Mutating a nanobody against a Phytohabitans DUF3562 protein

A phenylalanine on a helix, surrounded by nanobody side chains, is the landmark of this site on the DUF3562 domain-containing protein from Phytohabitans. All structures and binding effects here are model predictions, and experiments might show otherwise.

Target sequence: MTSEQDRPLIDEELREQFAVDHLKQALTSDFDDHPATEVEQAVEDAREQYADAPVRDFVPNLVERDARDRLKESG

Starting nanobody: QVQLVESGGGLVQAGGSLTLSCVASGRTDSIDDMGWFRQAPGKEREFVAAINLFYGRTNYADSVKGRFTISRDDAKNTVYLQMNSLKPEETAVYYCAAVLVRRSGGRRDRRYYWGQGTQVTVSS

A model of the two together, with the target as the first chain:
Amino acid sequence: MTSEQDRPLIDEELREQFAVDHLKQALTSDFDDHPATEVEQAVEDAREQYADAPVRDFVPNLVERDARDRLKESG
Amino acid sequence: QVQLVESGGGLVQAGGSLTLSCVASGRTDSIDDMGWFRQAPGKEREFVAAINLFYGRTNYADSVKGRFTISRDDAKNTVYLQMNSLKPEETAVYYCAAVLVRRSGGRRDRRYYWGQGTQVTVSS
Repeated sequence: MTSEQDRPLIDEELREQFAVDHLKQALTSDFDDHPATEVEQAVEDAREQYADAPVRDFVPNLVERDARDRLKESG
Repeated sequence: QVQLVESGGGLVQAGGSLTLSCVASGRTDSIDDMGWFRQAPGKEREFVAAINLFYGRTNYADSVKGRFTISRDDAKNTVYLQMNSLKPEETAVYYCAAVLVRRSGGRRDRRYYWGQGTQVTVSS
């Protein structure tokens, strides 16, 4: 029931998703001159760049930098 | 090409506090994130906290939220982990880690660097 493989996978996925959701909210506020859908797409495009990253714990922060860079270039 | 050196580990009673430091040296201008991981005897390495060096965003493992704080020196290249209300199960070797990302077109080349670790022992 509480196998090591099940527990770490569930926690890591939930932590990453919460961090990404929070990031989208923060960036929508920071880039209020962009449609929220454009901000969300920038985050999702950046997530794709790190889909195969071996250390997932860094991914939300790496995504933030790429998403912000994309939004600055498109603005 | 990046070296990470931890310090601040030691022996502390349960409920006590410690601050760990990690100094990065070498070619540090491309470090995106720094963070802390820990490994207890016989267990896998687990994430503790991370901070982005450009925007300051922090992330924590659920088990340490509210008790641990990651921060950075504004002069950069140094991150800290303030650990409060320490528990015996937090006895581990704490490792500093850094990730560098080379952004070239559509490529994201990632490199990870790890420190040697510093022992934290929390006695009951």

Numbering runs sequentially along each chain, not by an antibody scheme. The landmark, target Phe58, initially meets binder Asp33 in CDR1, Phe37 in the framework, Ala50 in CDR2, and Ala97, Val99 and Tyr112 in CDR3. Every mutation is in the binder, and each variant is made from and compared with the running best, at first the starting nanobody.

1. Q: Gly35 in CDR1 grazes target Phe58, and Ile51 in CDR2 grazes target Asn61. What does Gly35Ile/Ile51Tyr do? A: It is expected to reduce affinity sharply and is discarded. No reliable binding pose emerges, perhaps because one or both larger side chains lack room.

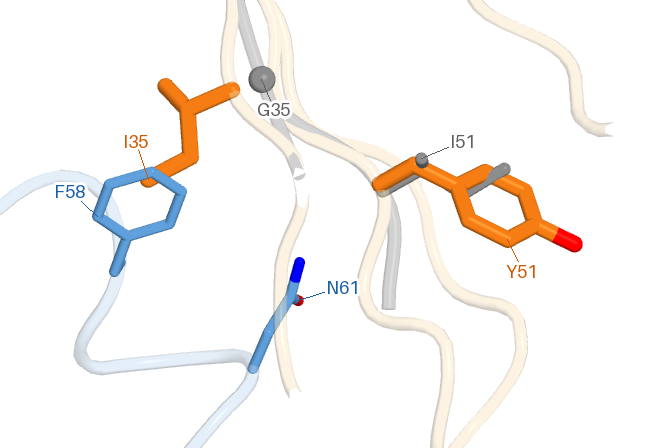
Gly35Ile/Ile51Tyr is overlaid on the earlier pose, with old side chains gray, new ones orange, and target Phe58 and Asn61 blue. Throughout, dashed lines are the polar contacts of just the one model drawn; some don't hold up in repeat predictions, and the text doesn't count them.

2. Q: In CDR2, Ala50 rests against target Phe58, while Arg57 forms a salt bridge with target Glu64 and hydrogen-bonds to target His22 and Asn61. How does Ala50Arg/Arg57Lys fare? A: A large reduction in affinity is expected, so the starting design stays. The variant cannot be placed with confidence. Lysine preserves the charge, making a long, charged arginine beside the target's ring the likelier problem.

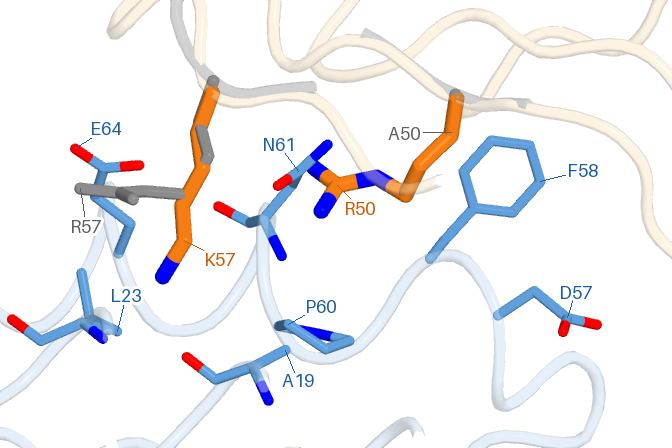
Ala50Arg/Arg57Lys is overlaid on the earlier pose near target Phe58, Asn61 and Glu64.

3. Q: Asp33 touches target Phe58 and hydrogen-bonds to target Asn61, and Val101 in CDR3 meets target Tyr50 and Leu62. What follows from Asp33Tyr/Val101Met? A: The pair is expected to reduce affinity greatly and is dropped. No convincing complex is predicted, and either bulkier residue might crowd the target's surface.

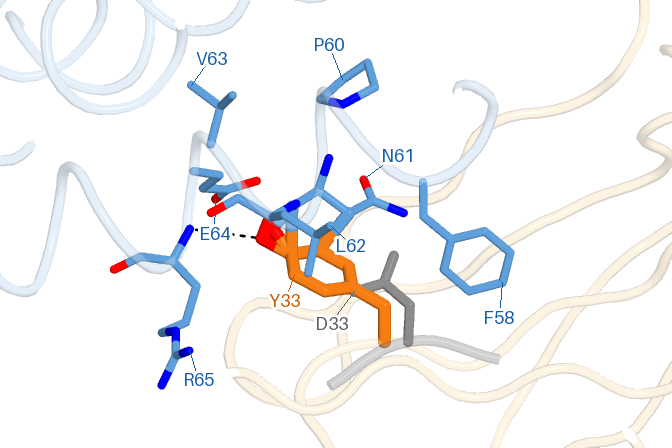
Asp33Tyr is shown with target Phe58, Asn61 and Leu62.

4. Q: Binder Arg57 pairs with target Glu64 and lies near target Arg68, while Gly106 in CDR3 brushes target Gln49. What does Arg57Thr/Gly106Leu do? A: It is expected to enhance affinity and becomes the running best. The threonine hydrogen-bonds to target Glu64, and the leucine makes a backbone hydrogen bond with target Gln49. Relief of repulsion between the arginines may outweigh the lost salt bridge, though either mutation could contribute.

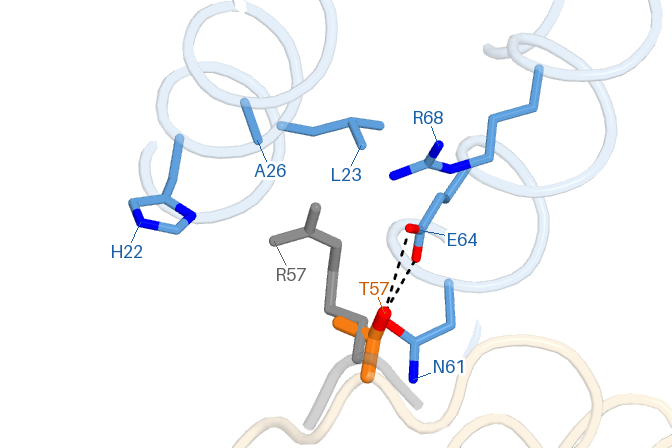
Arg57Thr is shown with target His22, Asn61, Glu64 and Arg68.

5. Q: Ile51 scarcely reaches target Asn61, and Val101 now leans on target Leu62. What happens with Ile51Phe/Val101Leu? A: Expected affinity falls steeply, and neither mutation is kept. There is no dependable pose. Both positions remain hydrophobic, which suggests a problem of size or shape.

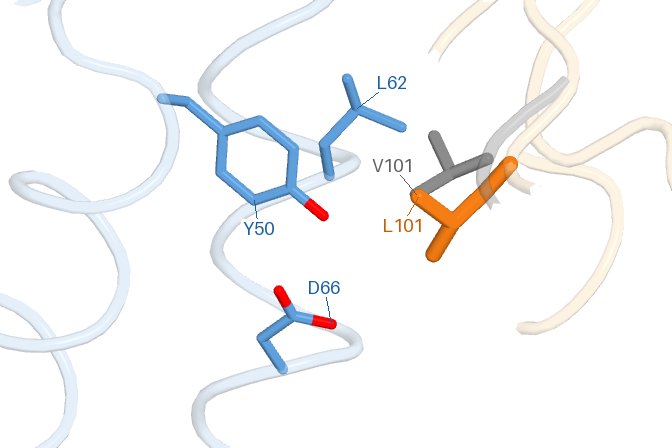
Val101Leu is overlaid on the earlier pose near target Tyr50, Leu62 and Asp66.

6. Q: Gly35 lies just within reach of target Phe58, and Asn59 in CDR2 hydrogen-bonds to target Asn61. How does Gly35Asn/Asn59Asp compare? A: It is expected to reduce affinity severely and is set aside. Its placement is uncertain. Aspartate cannot donate a side-chain hydrogen bond as asparagine can, which may matter, as may crowding where the glycine sits.

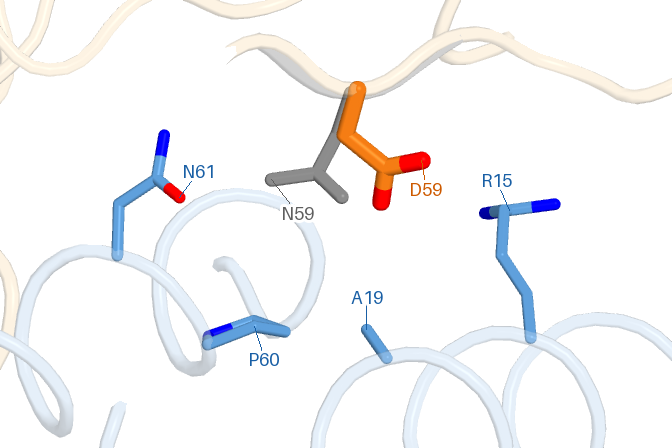
Asn59Asp is overlaid on the earlier pose near target Pro60 and Asn61.

7. Q: Asp33 contacts target Phe58 and Asn61, while Val99 sits against target Phe58 and Leu62. What comes of Asp33Tyr/Val99Phe? A: Affinity is expected to be much reduced, leaving the running best unchanged. No trustworthy pose results, plausibly because the added rings overfill the space around target Phe58.

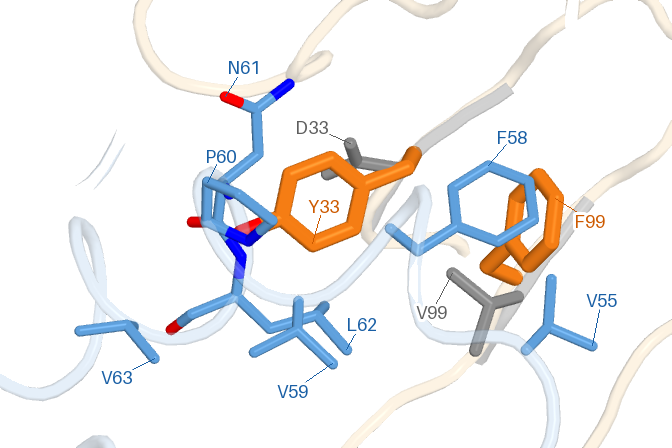
Asp33Tyr/Val99Phe is overlaid on the earlier pose near target Phe58, Asn61 and Leu62.

8. Q: Asp32 in CDR1 touches target Leu62 and forms a salt bridge with target Arg65, and Ala50 adjoins target Phe58. What does Asp32His/Ala50His do? A: It is expected to reduce affinity markedly and is rejected. The binding geometry is unresolved. Losing the charge pair could hurt, as could fitting a ring into a methyl group's space.

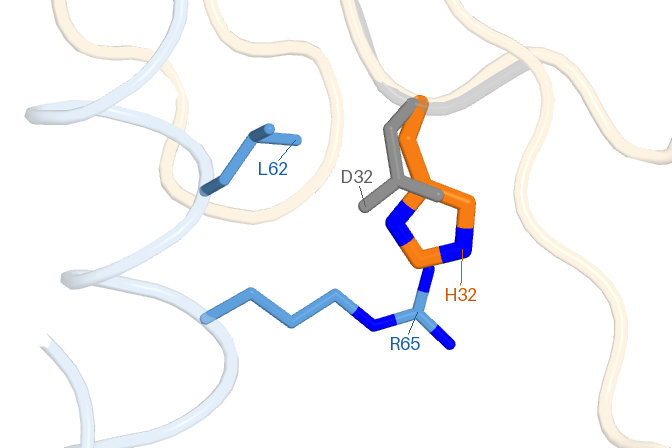
Asp32His is overlaid on the earlier pose near target Leu62 and Arg65.

9. Q: Ala97 and Val99 both meet target Phe58, and the valine also reaches target Leu62. How does Ala97Trp/Val99Leu fare? A: A steep loss of affinity is expected, so the pair is dropped. No reliable complex emerges. Tryptophan probably takes up room the target's ring needs, although the leucine may also fit poorly.

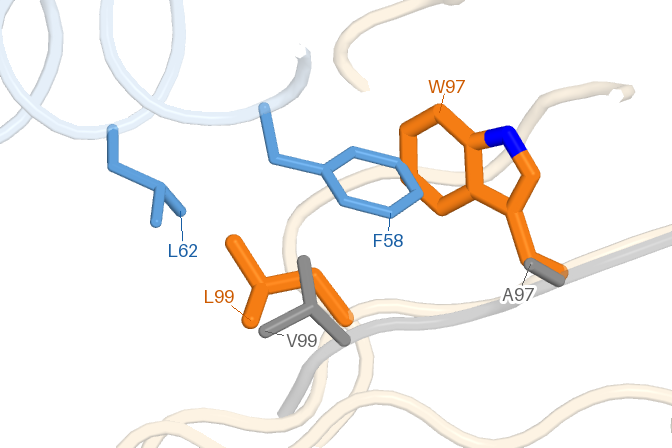
Ala97Trp/Val99Leu is overlaid on the earlier pose near target Phe58 and Leu62.

10. Q: Asn52 in CDR2 touches target Asn61, while Arg110 in CDR3 lies against target Tyr50 and Ala53 and pairs with target Asp52. What follows from Asn52Leu/Arg110Leu? A: This variant is expected to enhance affinity and takes over as the running best. Binder Leu52 spans target Asn61, Glu64 and Arg65, while Leu110 retains only target Tyr50. Broader packing along the helix may compensate for losing the salt bridge and the backbone hydrogen bonds at binder Thr57 and Leu106.

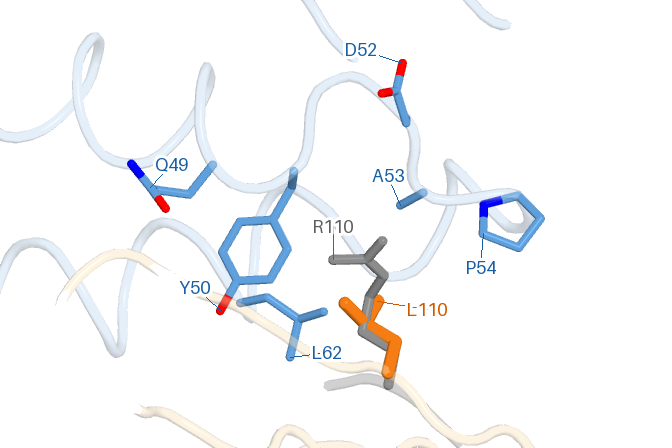
Arg110Leu is shown with target Tyr50, Asp52 and Ala53.

11. Q: Val99 contacts target Phe58 and Leu62, and Arg103 in CDR3 forms a salt bridge with target Asp66 near target Arg65. What does Val99Ile/Arg103Thr do? A: It is expected to reduce affinity greatly and is not kept. Isoleucine keeps valine's partners, threonine makes no lasting contact, and binder Ala50 parts from target Phe58. The missing salt bridge or disturbed packing around the ring could be responsible.

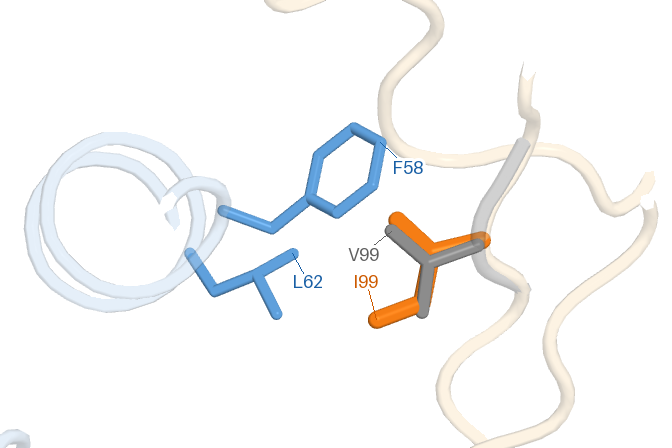
Val99Ile is shown with target Phe58 and Leu62.

12. Q: Binder Leu52 covers target Asn61, Glu64 and Arg65, and Thr57 hydrogen-bonds to target Glu64. How does Leu52Asn/Thr57Arg compare? A: Reduced affinity is expected, so leucine and threonine stay. Asparagine contacts only target Asn61, hydrogen-bonding to its backbone, while arginine regains the salt bridge to target Glu64 but again approaches target Arg68. Narrower packing and renewed repulsion are plausible costs.

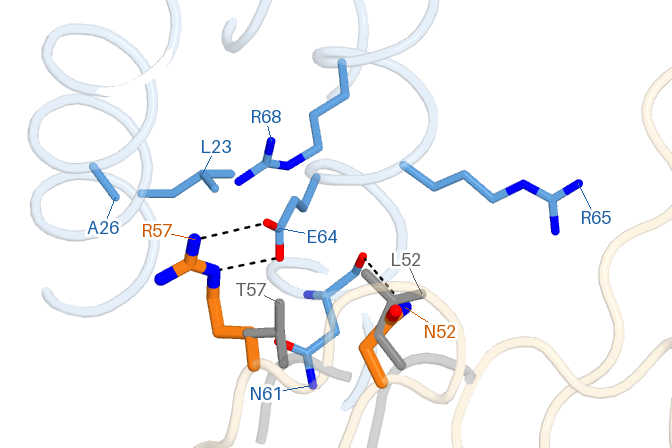
Leu52Asn/Thr57Arg is shown with target Asn61, Glu64, Arg65 and Arg68.

13. Q: Asp33 touches target Phe58 and hydrogen-bonds to target Asn61, while Leu106 now skims target Gln49. What happens with Asp33Pro/Leu106Gly? A: The pair is expected to enhance affinity and is carried forward. Proline nestles against target Phe58, Asn61 and Leu62, and glycine remains marginal. Binder Tyr55 gains a hydrogen bond to the backbone of target Asp69, while binder Asp32 trades its salt bridge with target Arg65 for a backbone hydrogen bond. Proline's compact, nonpolar ring probably suits this hydrophobic patch better than a carboxylate.

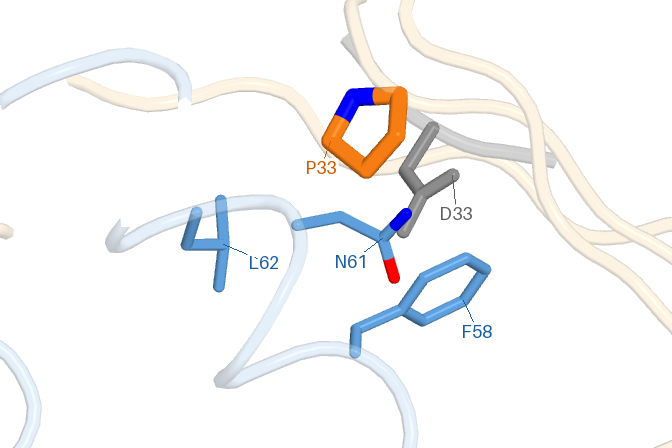
Asp33Pro is shown with target Phe58, Asn61 and Leu62.

14. Q: Pro33 meets target Phe58, Asn61 and Leu62, and Leu52 meets target Asn61, Glu64 and Arg65. What does Pro33Asp/Leu52Asn do? A: It is expected to reduce affinity, and the running best stands. Aspartate keeps proline's partners and hydrogen-bonds to target Asn61, but asparagine reaches only that residue, and binder Thr57 loses its hydrogen bond to target Glu64. Nonpolar packing seems worth more here than the recovered polar contacts.

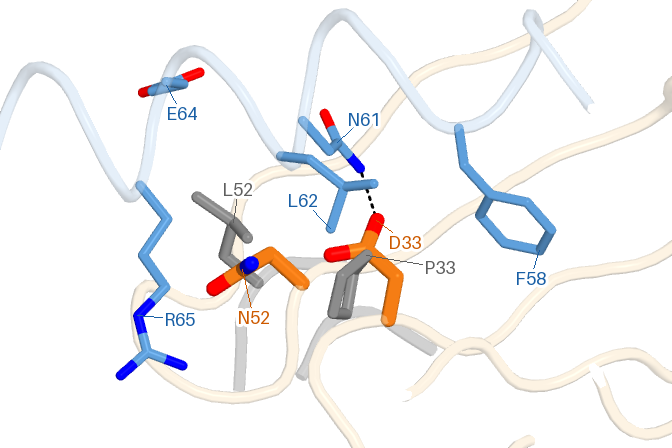
Pro33Asp/Leu52Asn is shown with target Phe58, Asn61, Leu62, Glu64 and Arg65.

15. Q: Ile51 grazes target Asn61, while Arg108 in CDR3 lies along target Gln49 and Tyr50 and pairs with target Asp66. How does Ile51Thr/Arg108Leu fare? A: Expected affinity is essentially unchanged, and the variant is not adopted. Threonine stays peripheral, and leucine preserves the packing without the salt bridge, suggesting that this charge pair is dispensable.

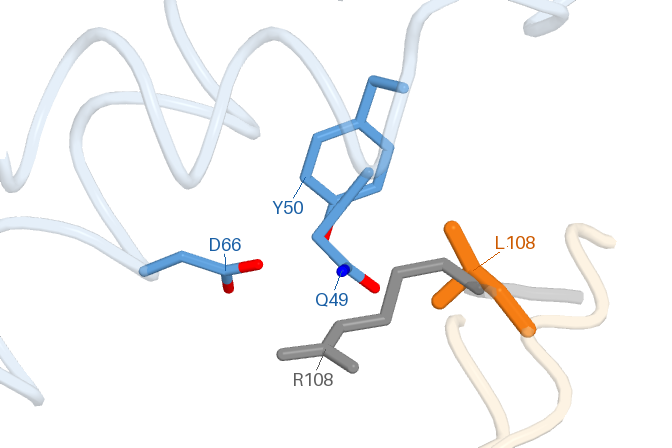
Arg108Leu is shown with target Gln49, Tyr50 and Asp66.

16. Q: Val99 now touches only target Phe58, and Arg108 engages target Gln49, Tyr50 and Asp66. What comes of Val99Ile/Arg108Tyr? A: It is expected to reduce affinity sharply and is discarded. Isoleucine adds contact with target Leu62, and tyrosine keeps arginine's neighbors without the salt bridge. These contacts do not explain the loss, though suspicion falls on Val99Ile, shared with variant 11.

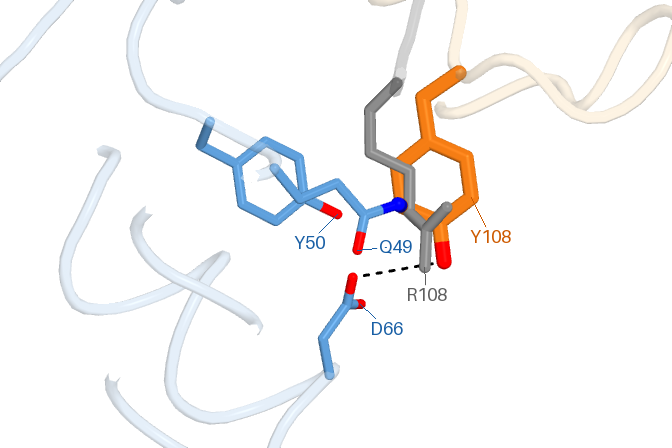
Arg108Tyr is shown with target Gln49, Tyr50 and Asp66.

17. Q: Binder Leu52 rests on target Asn61, Glu64 and Arg65, while Arg107 in CDR3 brushes target Glu48, Gln49 and Asp52. What does Leu52Tyr/Arg107Phe do? A: Greatly reduced affinity is expected, so neither mutation is retained. No credible pose is found. Tyrosine may be too bulky against the helix, or the arginine's charge may help near the acidic residues.

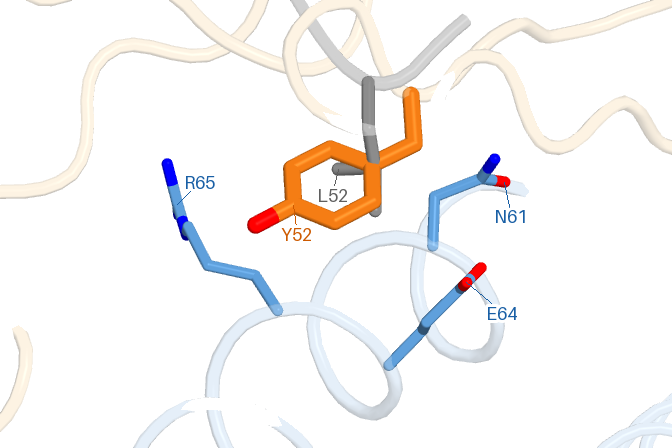
Leu52Tyr is shown with target Asn61, Glu64 and Arg65.

18. Q: In CDR2, Tyr55 lies against target Arg65 and Arg68 and hydrogen-bonds to target Asp69, while Thr57 both touches and hydrogen-bonds to target Glu64. How does Tyr55His/Thr57Ser compare? A: It is expected to reduce affinity and is passed over. Histidine reaches only target Arg68, and serine keeps the hydrogen bond without the packing. The smaller side chains probably cover too little of the helix.

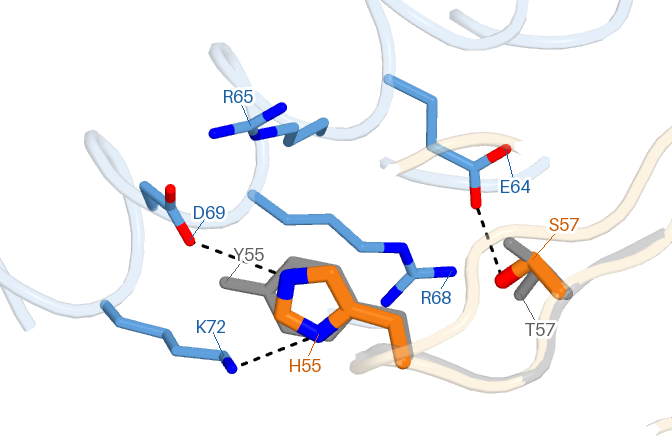
Tyr55His/Thr57Ser is shown with target Glu64, Arg65, Arg68 and Asp69.

The best design overall is variant 13, which differs from the start by Asp33Pro/Asn52Leu/Arg57Thr/Arg110Leu. Together these mutations are expected to enhance affinity greatly, and the interface is predicted with confidence.

Final nanobody: QVQLVESGGGLVQAGGSLTLSCVASGRTDSIDPMGWFRQAPGKEREFVAAILLFYGTTNYADSVKGRFTISRDDAKNTVYLQMNSLKPEETAVYYCAAVLVRRSGGRRDLRYYWGQGTQVTVSS

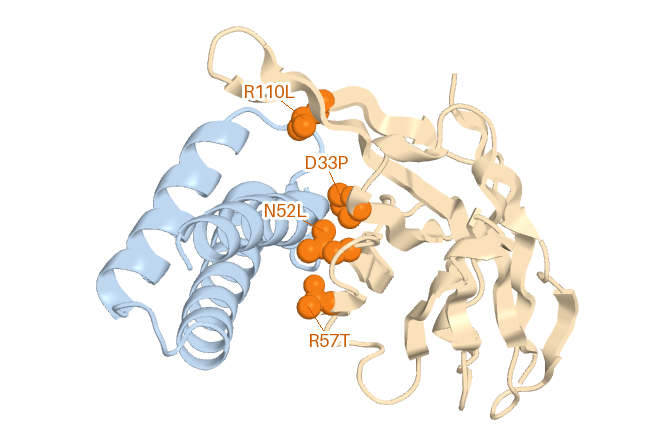
The final complex shows the target in pale blue, the binder in pale orange, and side chains that differ from the start as orange spheres.

Because the mutations come in pairs, preferences at single positions are inferences. The predictions favor a snug, nonpolar pocket for target Phe58, built from aromatic binder Phe37 and Tyr112 and compact Pro33, Ala50, Ala97 and Val99. Along the target helix from Asn61 to Asp69, they favor binder Leu52 for packing, Tyr55 for reach and hydrogen bonding, and neutral, polar Thr57 and Asn59. Near target Tyr50, leucine serves at binder position 110, and either arginine or leucine at 108.

The predictions disfavor enlarging binder positions 35, 50, 97, 99 and 101, placing aromatic rings at 33, 51 or 52, and putting a positive charge at binder position 57, beside target Arg68. Overall, they favor close fit over added bulk or keeping every salt bridge.